# Redesigning a nanobody against sirohydrochlorin cobaltochelatase

The target was sirohydrochlorin cobaltochelatase from Methanosarcinales: MDEIGILVMGHGSKLPYNKEIVESVAKNLAKKHDIRVQTAYMGMNEPSIEEGLRMLAETGVKRIVAVPIFLAHGVHTLKDIPRVLGVSEGKTESITVNGNTVEVSYAGPLGADERIADIAFSRVQEVL

The starting nanobody, numbered sequentially along its chain: EVQLVESGGGLVQAGGSLRLSCVASGIIIEKRLMAWYRQPPGNERDWVATIQGDLKTYADSVKGRFTVSRDNAKNTLYLQMNSLEPEDTATYYCWDYDYDIWGQGTLVTVSS

Modelled complex:
């Protein structure tokens, strides 16, 4: 089984909050699953998606799974991200980055997950 | 003020070539997520190509015929269009992700 890496992708922002969330998700994924994780952003922040793919490819992983840290589908997850990756959701394509060929898969956004309701209720509790 | 200005459009025979330019001001394009779109007469804008750093992707209808590139010293994005077909007739726009801005467009007409 080929070694995999995870590219966690954020929208990017001039404010720190999106980057803080994406980095926290990346740290927790790496810790819980003992897997190589790289952050990347569509704009405003570094590394870009192109840079993040290159950084993972340089580690020798054979497959990258790109996951958007977005709650739901929108223009960015349906159009912009697959267009920058060259990979449609649920599909895998071979991509060459800086002379390294890797398989890249594009996973969907977080979506309707019961765990999000738990988080939301915690936020409700904080102001009661 | 951030601006994108396209140029290089014109009338060309089928099978011909054109290179479009998009000059950016107020931003530095080198690492930015940018794209080319086109709007055929009477139709909606269609995606053509995306670039971020050295990563470049293309719509199926233009793969192998069109190439996106940039010149960082001139802060200019290019679209090289080869083997042009009448269905490539459109107004071509460049787009910047961060600012969600478009240029005014440059018209390409491909005659039979």
């Amino acid at each position: 089984m080929d070694e995999i890496g995870i590219l966690v992708m954020g929208h990017g922002s001039k404010l720190p909050y999106n980057k803080e969330i994406v980095e926290s998700v990346a740290k927790n994924l790496a810790k819980k699953h003992d897997i190589r994780v790289q952050t990347a952003y569509m704009g405003m922040n570094e590394p870009s998606i192109e840079e993040g793919l290159r950084m993972l490819a340089e580690t020798g992983v054979k497959r990258i799974v790109a996951v958007p840290i977005f709650l739901a589908h929108g223009v960015h997850t349906l159009k912009d991200i697959p267009r920058v990756l060259g990979v449609s959701e649920g599909k895998t394509e071979s991509i060459t980055v800086n002379g390294n060929t890797v398989e890249v898969s594009y996973a969907g956004p977080l979506g309707a997950d019961e765990r999000i309701a738990d988080i939301a209720f915690s936020r409700v509790q904080e102001v009661l | 003020e951030v601006q994108l200005v396209e140029s290089g459009g014109g009338l060309v025979q089928a099978g011909g070539s054109l290179r479009l330019s998009c000059v950016a001001s107020g931003i530095i394009i080198e690492k930015r997520l940018m794209a080319w779109y086109r709007q055929p007469p009477g139709n909606e804008r269609d995606w053509v190509a995306t670039i971020q750093g050295d990563l470049k992707t293309y719509a199926d209808s233009v793969k192998g015929r069109f190439t996106v590139s940039r010149d960082n010293a001139k802060n200019t994005l290019y679209l090289q269009m080869n083997s042009l077909e009448p269905e490539d007739t459109a107004t071509y726009y460049c787009w910047d992700y961060d600012y969600d801005i478009w240029g005014q467009g440059t018209l390409v007409t491909v005659s039979s």

All structures here were computed, and every effect on binding came from a calculated interface score rather than an experiment.

## Contacts across the three CDR loops

The first variant made two swaps in the binder's CDR2, D54F and T57E. D54 sat near the target's similarly charged E50, while T57 hydrogen-bonded to the backbone of target R83 and packed against R83 and G86. The pair was predicted to bind far worse. No reliable pose emerged, so the contacts offered no explanation, and the starting nanobody remained the working design.

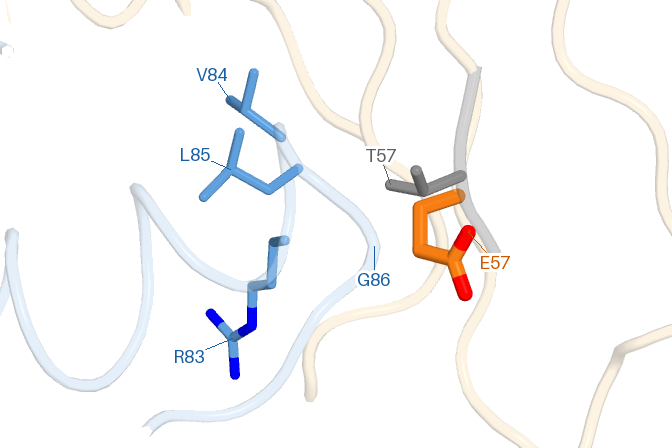
T57E beside target R83, V84, L85 and G86, with the old side chain in gray, the new one in orange and the target's residues in blue. These views use one predicted model apiece and draw its polar contacts as dashes; some don't hold up in repeat predictions, and the text doesn't count them.

Next, T57I was paired with Y97G in CDR3. Besides T57's hold on the target's R83, this involved the binder's Y97, which hydrogen-bonded to target H11 and lay against H11, M42, G43 and H76. The variant was far inferior by the score and could not be placed confidently. Isoleucine lacks a hydroxyl and glycine has no side chain, so either loss could have mattered.

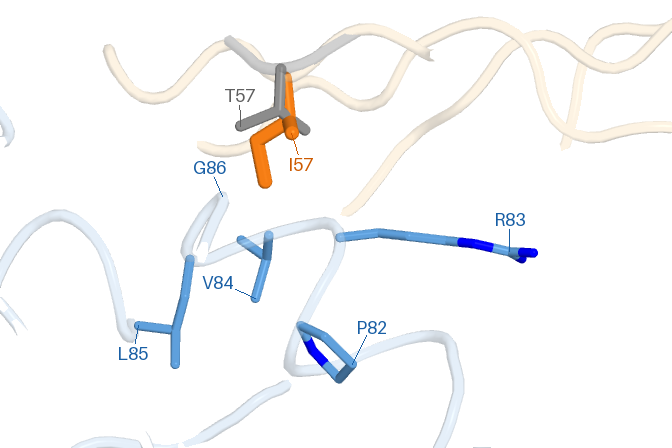
T57I near target R83, V84 and G86, with the variant laid onto the earlier design's pose.

In CDR1, K31F replaced a lysine that formed salt bridges with the target's E46 and E51. This swap was predicted to diminish binding sharply, and it left the pose uncertain. A neutral ring cannot pair with carboxylates, which suggested that the positive charge helped anchor the loop.

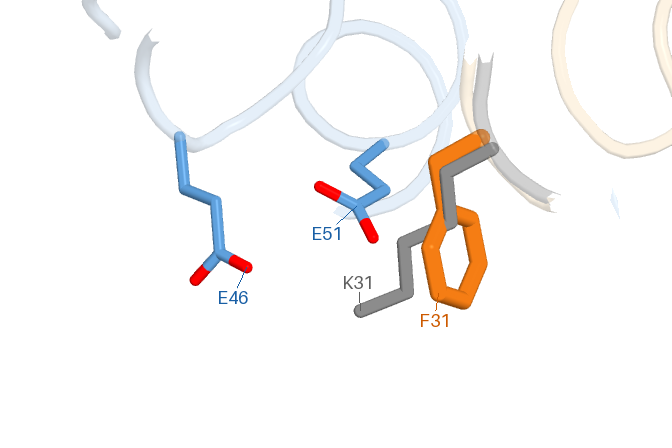
K31F beside target E46 and E51.

Three conservative swaps followed: D54E, Y97F and Y99F. The binder's D54 was close to target E50, Y97 occupied the patch around target H11, and Y99 only grazed target K14. The result was expected to be a far stronger binder and became the working design.

F97 kept the packing against target H11, M42, G43 and H76 without the hydrogen bond, while E54 and F99 hardly reached the target. Less repulsion from E50, or no longer having to bury a hydroxyl, might have helped, but no swap could be credited individually.

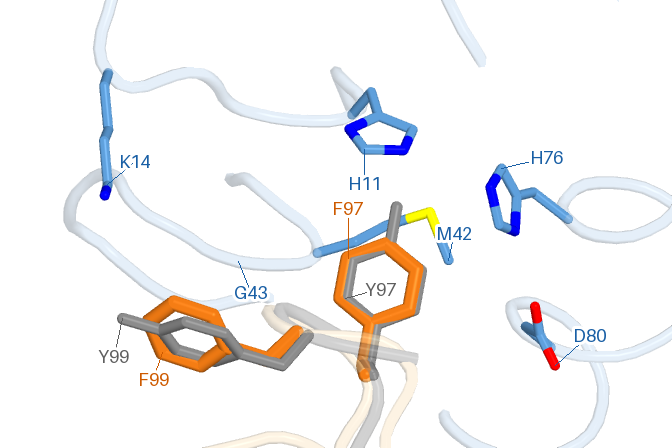
Y97F and Y99F with target H11, K14, M42, G43, H76 and D80.

Another variant combined T50N, Q52L and D98S. The binder's T50 rested on target R83 and V84. Q52 hydrogen-bonded to the backbone of target M42, I49 and E50 and touched S48 and V84, while D98 packed against target G43 and M44 and bonded to the M44 backbone. Together the swaps were predicted to bind far worse. With three contact sites altered and no dependable pose, the cause stayed unresolved.

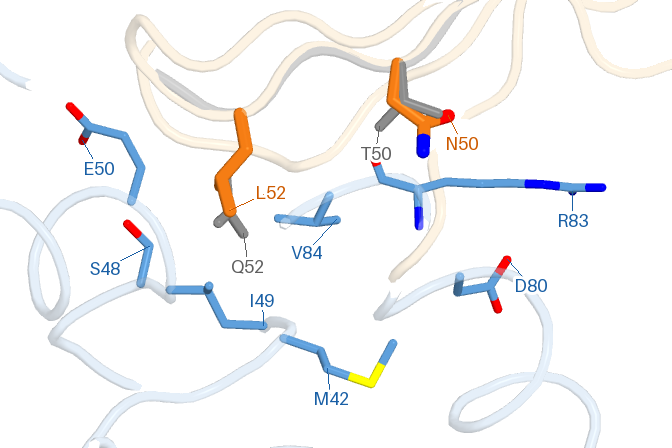
Q52L and T50N near target M42, I49, E50, R83 and V84, with the variant laid onto the earlier design's pose.

E54Y and L55H changed neighbours in CDR2. The binder's E54 only brushed target E50, whereas L55 packed against E50 and the strand residue V97. By the score, this variant was far inferior. Y54 made little contact, and H55 kept E50 and bonded to the target's V84 backbone but lost V97. The binder's Q52 also gained packing against E50. The new contacts may not have made up for the leucine's hydrophobic fit.

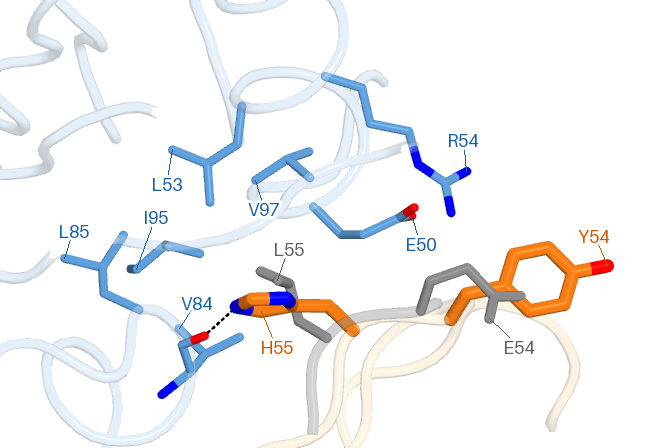
L55H and E54Y near target E50, L53, V84 and V97.

K31E, L33M and F97Y came as a set. The binder's K31 paired with target E46 and E51, L33 lay on target M42 and V84, and F97 covered the H11 patch. The variant was expected to be a much weaker binder and had no trustworthy pose. Placing an acid beside two target glutamates was a plausible cause, though the other swaps could have contributed.

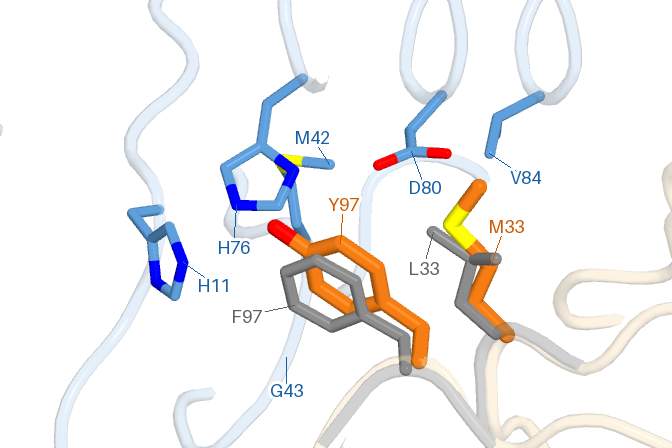
F97Y and L33M near target H11, M42, H76 and V84, with the variant laid onto the earlier design's pose.

## CDR2 and CDR3 around the target's M42 loop

Q52S shortened the glutamine that bonded to the backbone of target M42, I49 and E50, while L55F enlarged the leucine lying on target E50 and V97. The two were predicted to diminish binding. S52 retained only its contact with target V84, and F55 met E50 and L53 instead of V97. Serine was probably too short to span the site, although the ring's different packing might also have cost something.

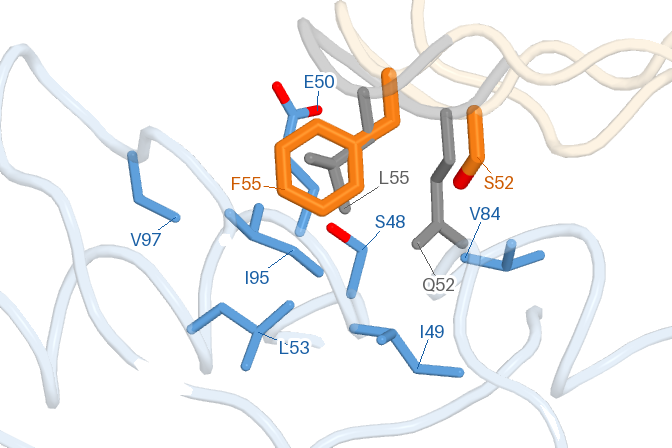
L55F and Q52S among target S48, I49, E50, L53, V84 and V97.

Q52R was then tried with D98G. Both original residues hydrogen-bonded to the target's backbone, Q52 around M42, I49 and E50, and D98 at M44. This variant was predicted to bind much worse, and no convincing complex was found. Arginine may have crowded its site, or glycine may have loosened CDR3.

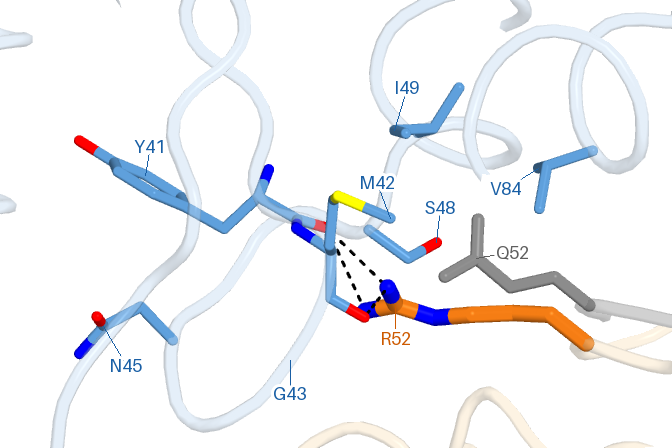
Q52R among target Y41, M42, G43, S48, I49 and V84.

On its own, F97T exchanged the binder's ring against target H11, M42, G43 and H76 for a small polar group. It proved far inferior by the score, with no secure pose. Since the glycine-containing variant had also lost its pose, this patch seemed to need a large side chain to cover it.

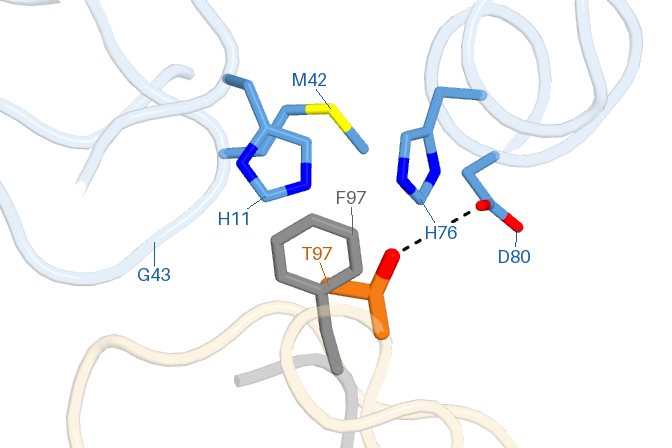
F97T near target H11, M42, G43, H76 and D80.

D98N turned an acid into an amide of nearly the same shape, where the binder touched target G43 and M44 and bonded to the M44 backbone. The swap was predicted to diminish binding. N98 kept both packing contacts but lost the hydrogen bond, perhaps because an amide is a poorer acceptor than a carboxylate.

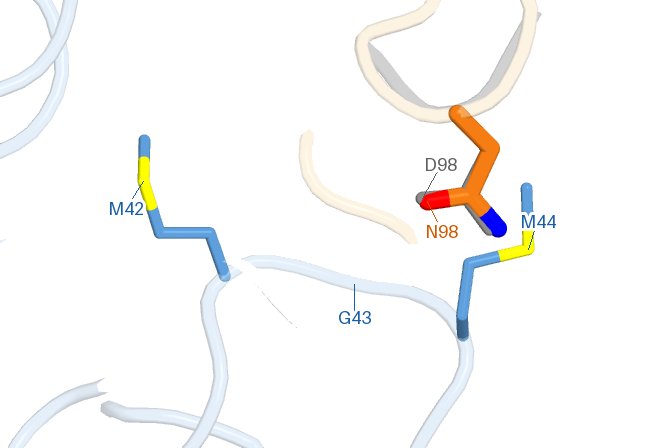
D98N beside target M42, G43 and M44.

## CDR2 along the target's R83 and E50 helices

T50R put a long, positive side chain where the binder's threonine rested on target R83 and V84. This variant was expected to be a far weaker binder, and its position on the target was uncertain. Crowding and repulsion from R83 were both reasonable explanations.

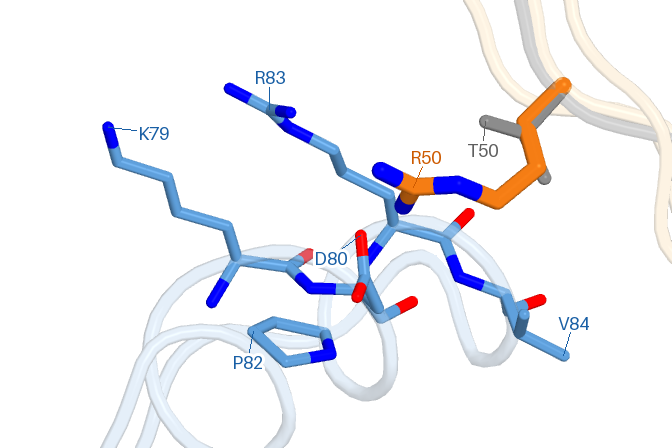
T50R near target D80, R83 and V84, with the variant laid onto the earlier design's pose.

T57N replaced the binder threonine that packed against target R83 and bonded to its backbone. It was predicted to boost binding and joined the working design. N57 gave up the packing but bonded to the backbone of both R83 and V84, and the binder's Q52 gained contact with target E50. Backbone carbonyls near the end of a helix often lack partners, so an amide donor likely suited this spot.

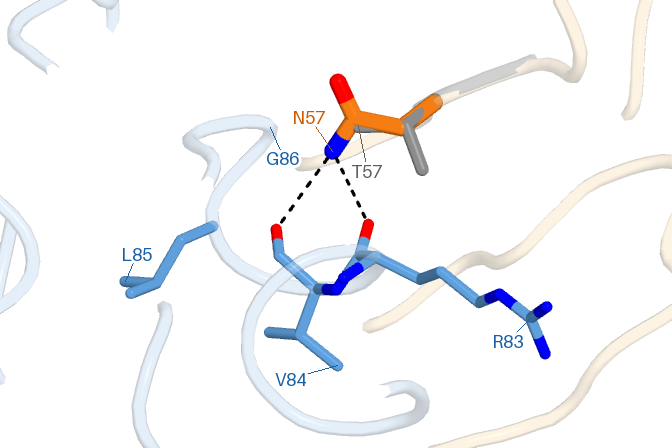
T57N beside target R83, V84, L85 and G86.

The same amide was tried nearby with L55N, where the binder's leucine now touched target E50, V84 and V97. The variant was predicted to bind far worse. N55 stayed against E50 and bonded to the V84 backbone, but lost the packing on both valines. As with histidine, a hydrogen bond appeared to be a poor trade for nonpolar contact here.

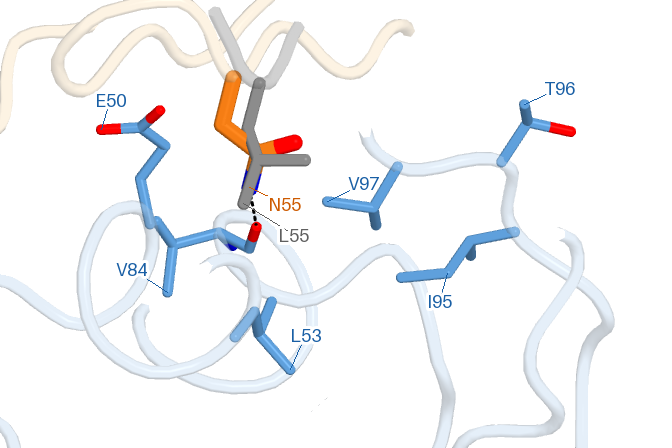
L55N among target E50, L53, V84, I95 and V97.

G53R added a side chain at a binder position that scarcely touched target E50. It was inferior by the score. R53 packed against target E50 and E51 and formed a salt bridge with E51, but the binder's K31 lost its own bridge to that residue. The arginine also approached the target's positive R54, so it seemingly traded one ion pair for another while adding repulsion.

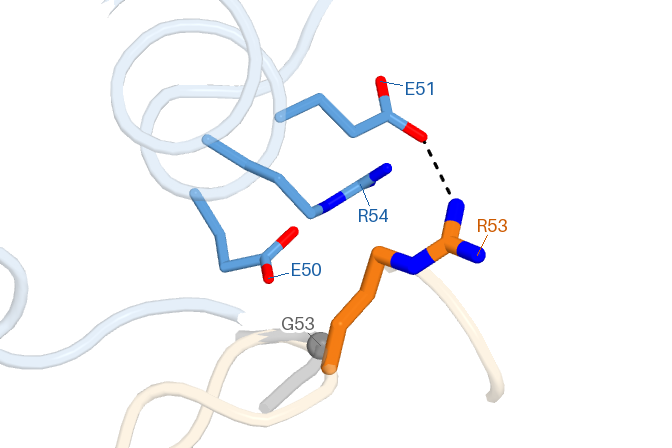
G53R near target E50, E51 and R54.

Q52D and E54F came next. The binder's Q52 bonded to the backbone of target M42, I49 and E50 and packed against S48, E50 and V84, while E54 had little contact. The pair was expected to be a weaker binder. D52 kept only the E50 backbone bond and the V84 contact, and F54 remained marginal. As with serine, the shorter side chain probably left the site underfilled.

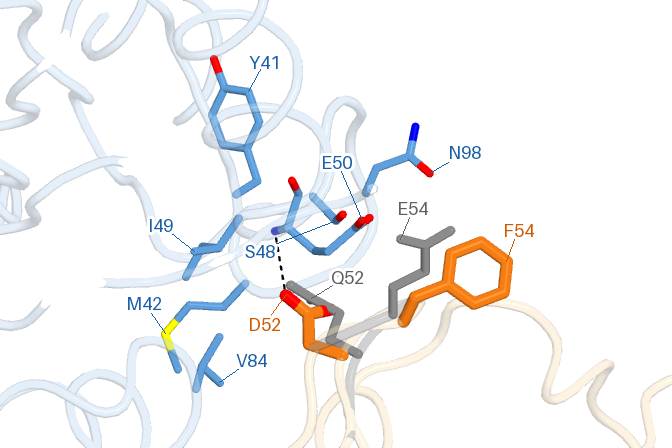
Q52D and E54F near target M42, S48, I49, E50 and V84.

## CDR2 and CDR3 together

One variant carried E54R, L55R and D98N. The binder's E54 skimmed target E50, L55 lay on target E50, V84 and V97, and D98 held the target's G43 and M44. It was predicted to bind worse.

The binder's R54 came near the target's own R54, a like charge. R55 packed against target E50 and I95 and bonded to the V84 and L85 backbone, but left V97. The binder's N98 only packed against M44, and since that swap had already scored worse alone, the arginines' share was unclear.

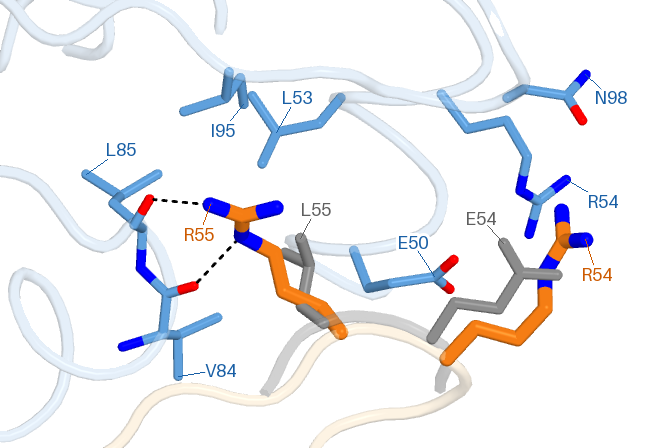
L55R and E54R near target E50, R54, V84, L85 and I95.

Q52M and D98E altered the binder's backbone-binding glutamine and the aspartate on target G43 and M44. This combination was superior by the score and became the working design.

M52 made none of the glutamine's hydrogen bonds, but packed against target M42, S48, I49, E50 and V84. E98 lost G43 while keeping the packing and backbone bond at M44. A flexible nonpolar chain may have filled the site at 52 well, with the acid preserved at 98, though neither swap was tested alone.

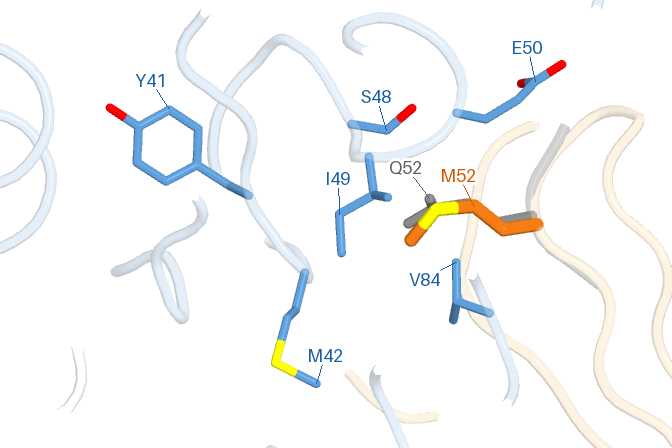
Q52M among target Y41, M42, S48, I49, E50 and V84.

M52Q, E54D and N57T restored the starting CDR2. In the working design, M52 filled the site between target M42 and V84, E54 just grazed target E50, and N57 bonded to the target's R83 and V84 backbone. The reversal was predicted to diminish binding.

Q52 regained its backbone bonds but did not touch V84, and D54 again sat close to the negative E50. T57 packed against R83 and G86 but lacked the V84 bond. This agreed with the earlier gain from T57N, without separating the effects of the other swaps.

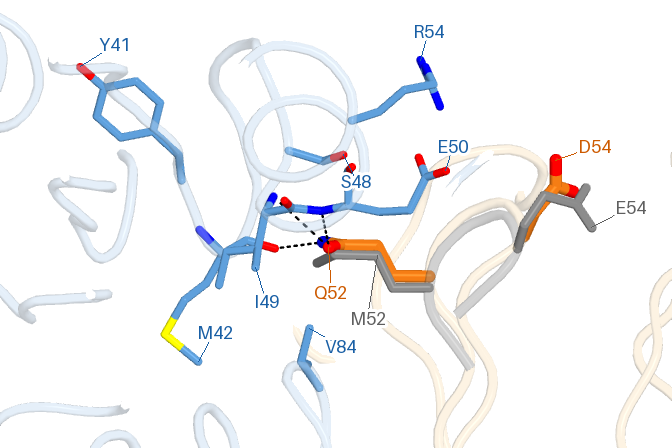
M52Q and E54D near target M42, S48, I49, E50 and V84.

## The interface as a whole

The best design overall carried Q52M, D54E, T57N, Y97F, D98E and Y99F: EVQLVESGGGLVQAGGSLRLSCVASGIIIEKRLMAWYRQPPGNERDWVATIMGELKNYADSVKGRFTVSRDNAKNTLYLQMNSLEPEDTATYYCWDFEFDIWGQGTLVTVSS

It had a confidently modelled interface and was predicted to bind far better than the starting nanobody.

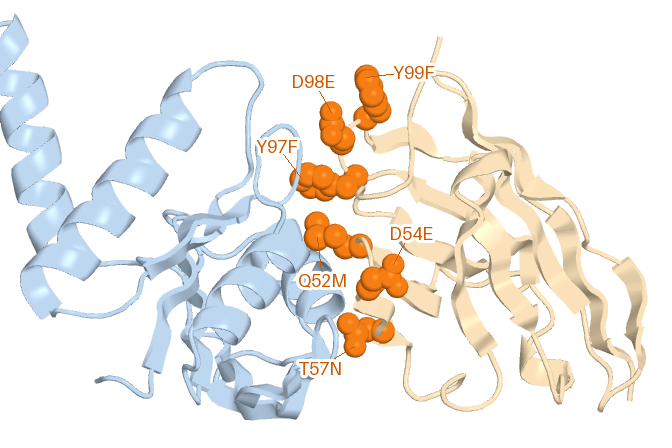
The whole final complex, with the target in pale blue, the binder in pale orange and the side chains that differ from the start as orange spheres.

The predictions favored nonpolar coverage of the target's central patches. In the binder, that meant an aromatic ring at 97 against H11, M42, G43 and H76, a long flexible side chain such as methionine at 52 between M42 and V84, and leucine at 55 reaching target V97. The binder's L33 and T50 added packing on V84, while framework residues Y37 and W47 held target R83, although these two were never varied.

Polar groups were favored at specific points: lysine at binder position 31 for target E51, asparagine at 57 for the R83 and V84 backbone, and an acid at 98 for the M44 backbone. Positions 54 and 99 made little direct contact.

The predictions argued against small side chains at binder positions 52 and 97, polar replacements at 55, and removing the charge at 31 or 98. They also disfavored arginine at 50 or 53, near the target's own arginines. An added hydrogen bond or salt bridge was no guarantee of a better score when it displaced hydrophobic packing or an existing ion pair.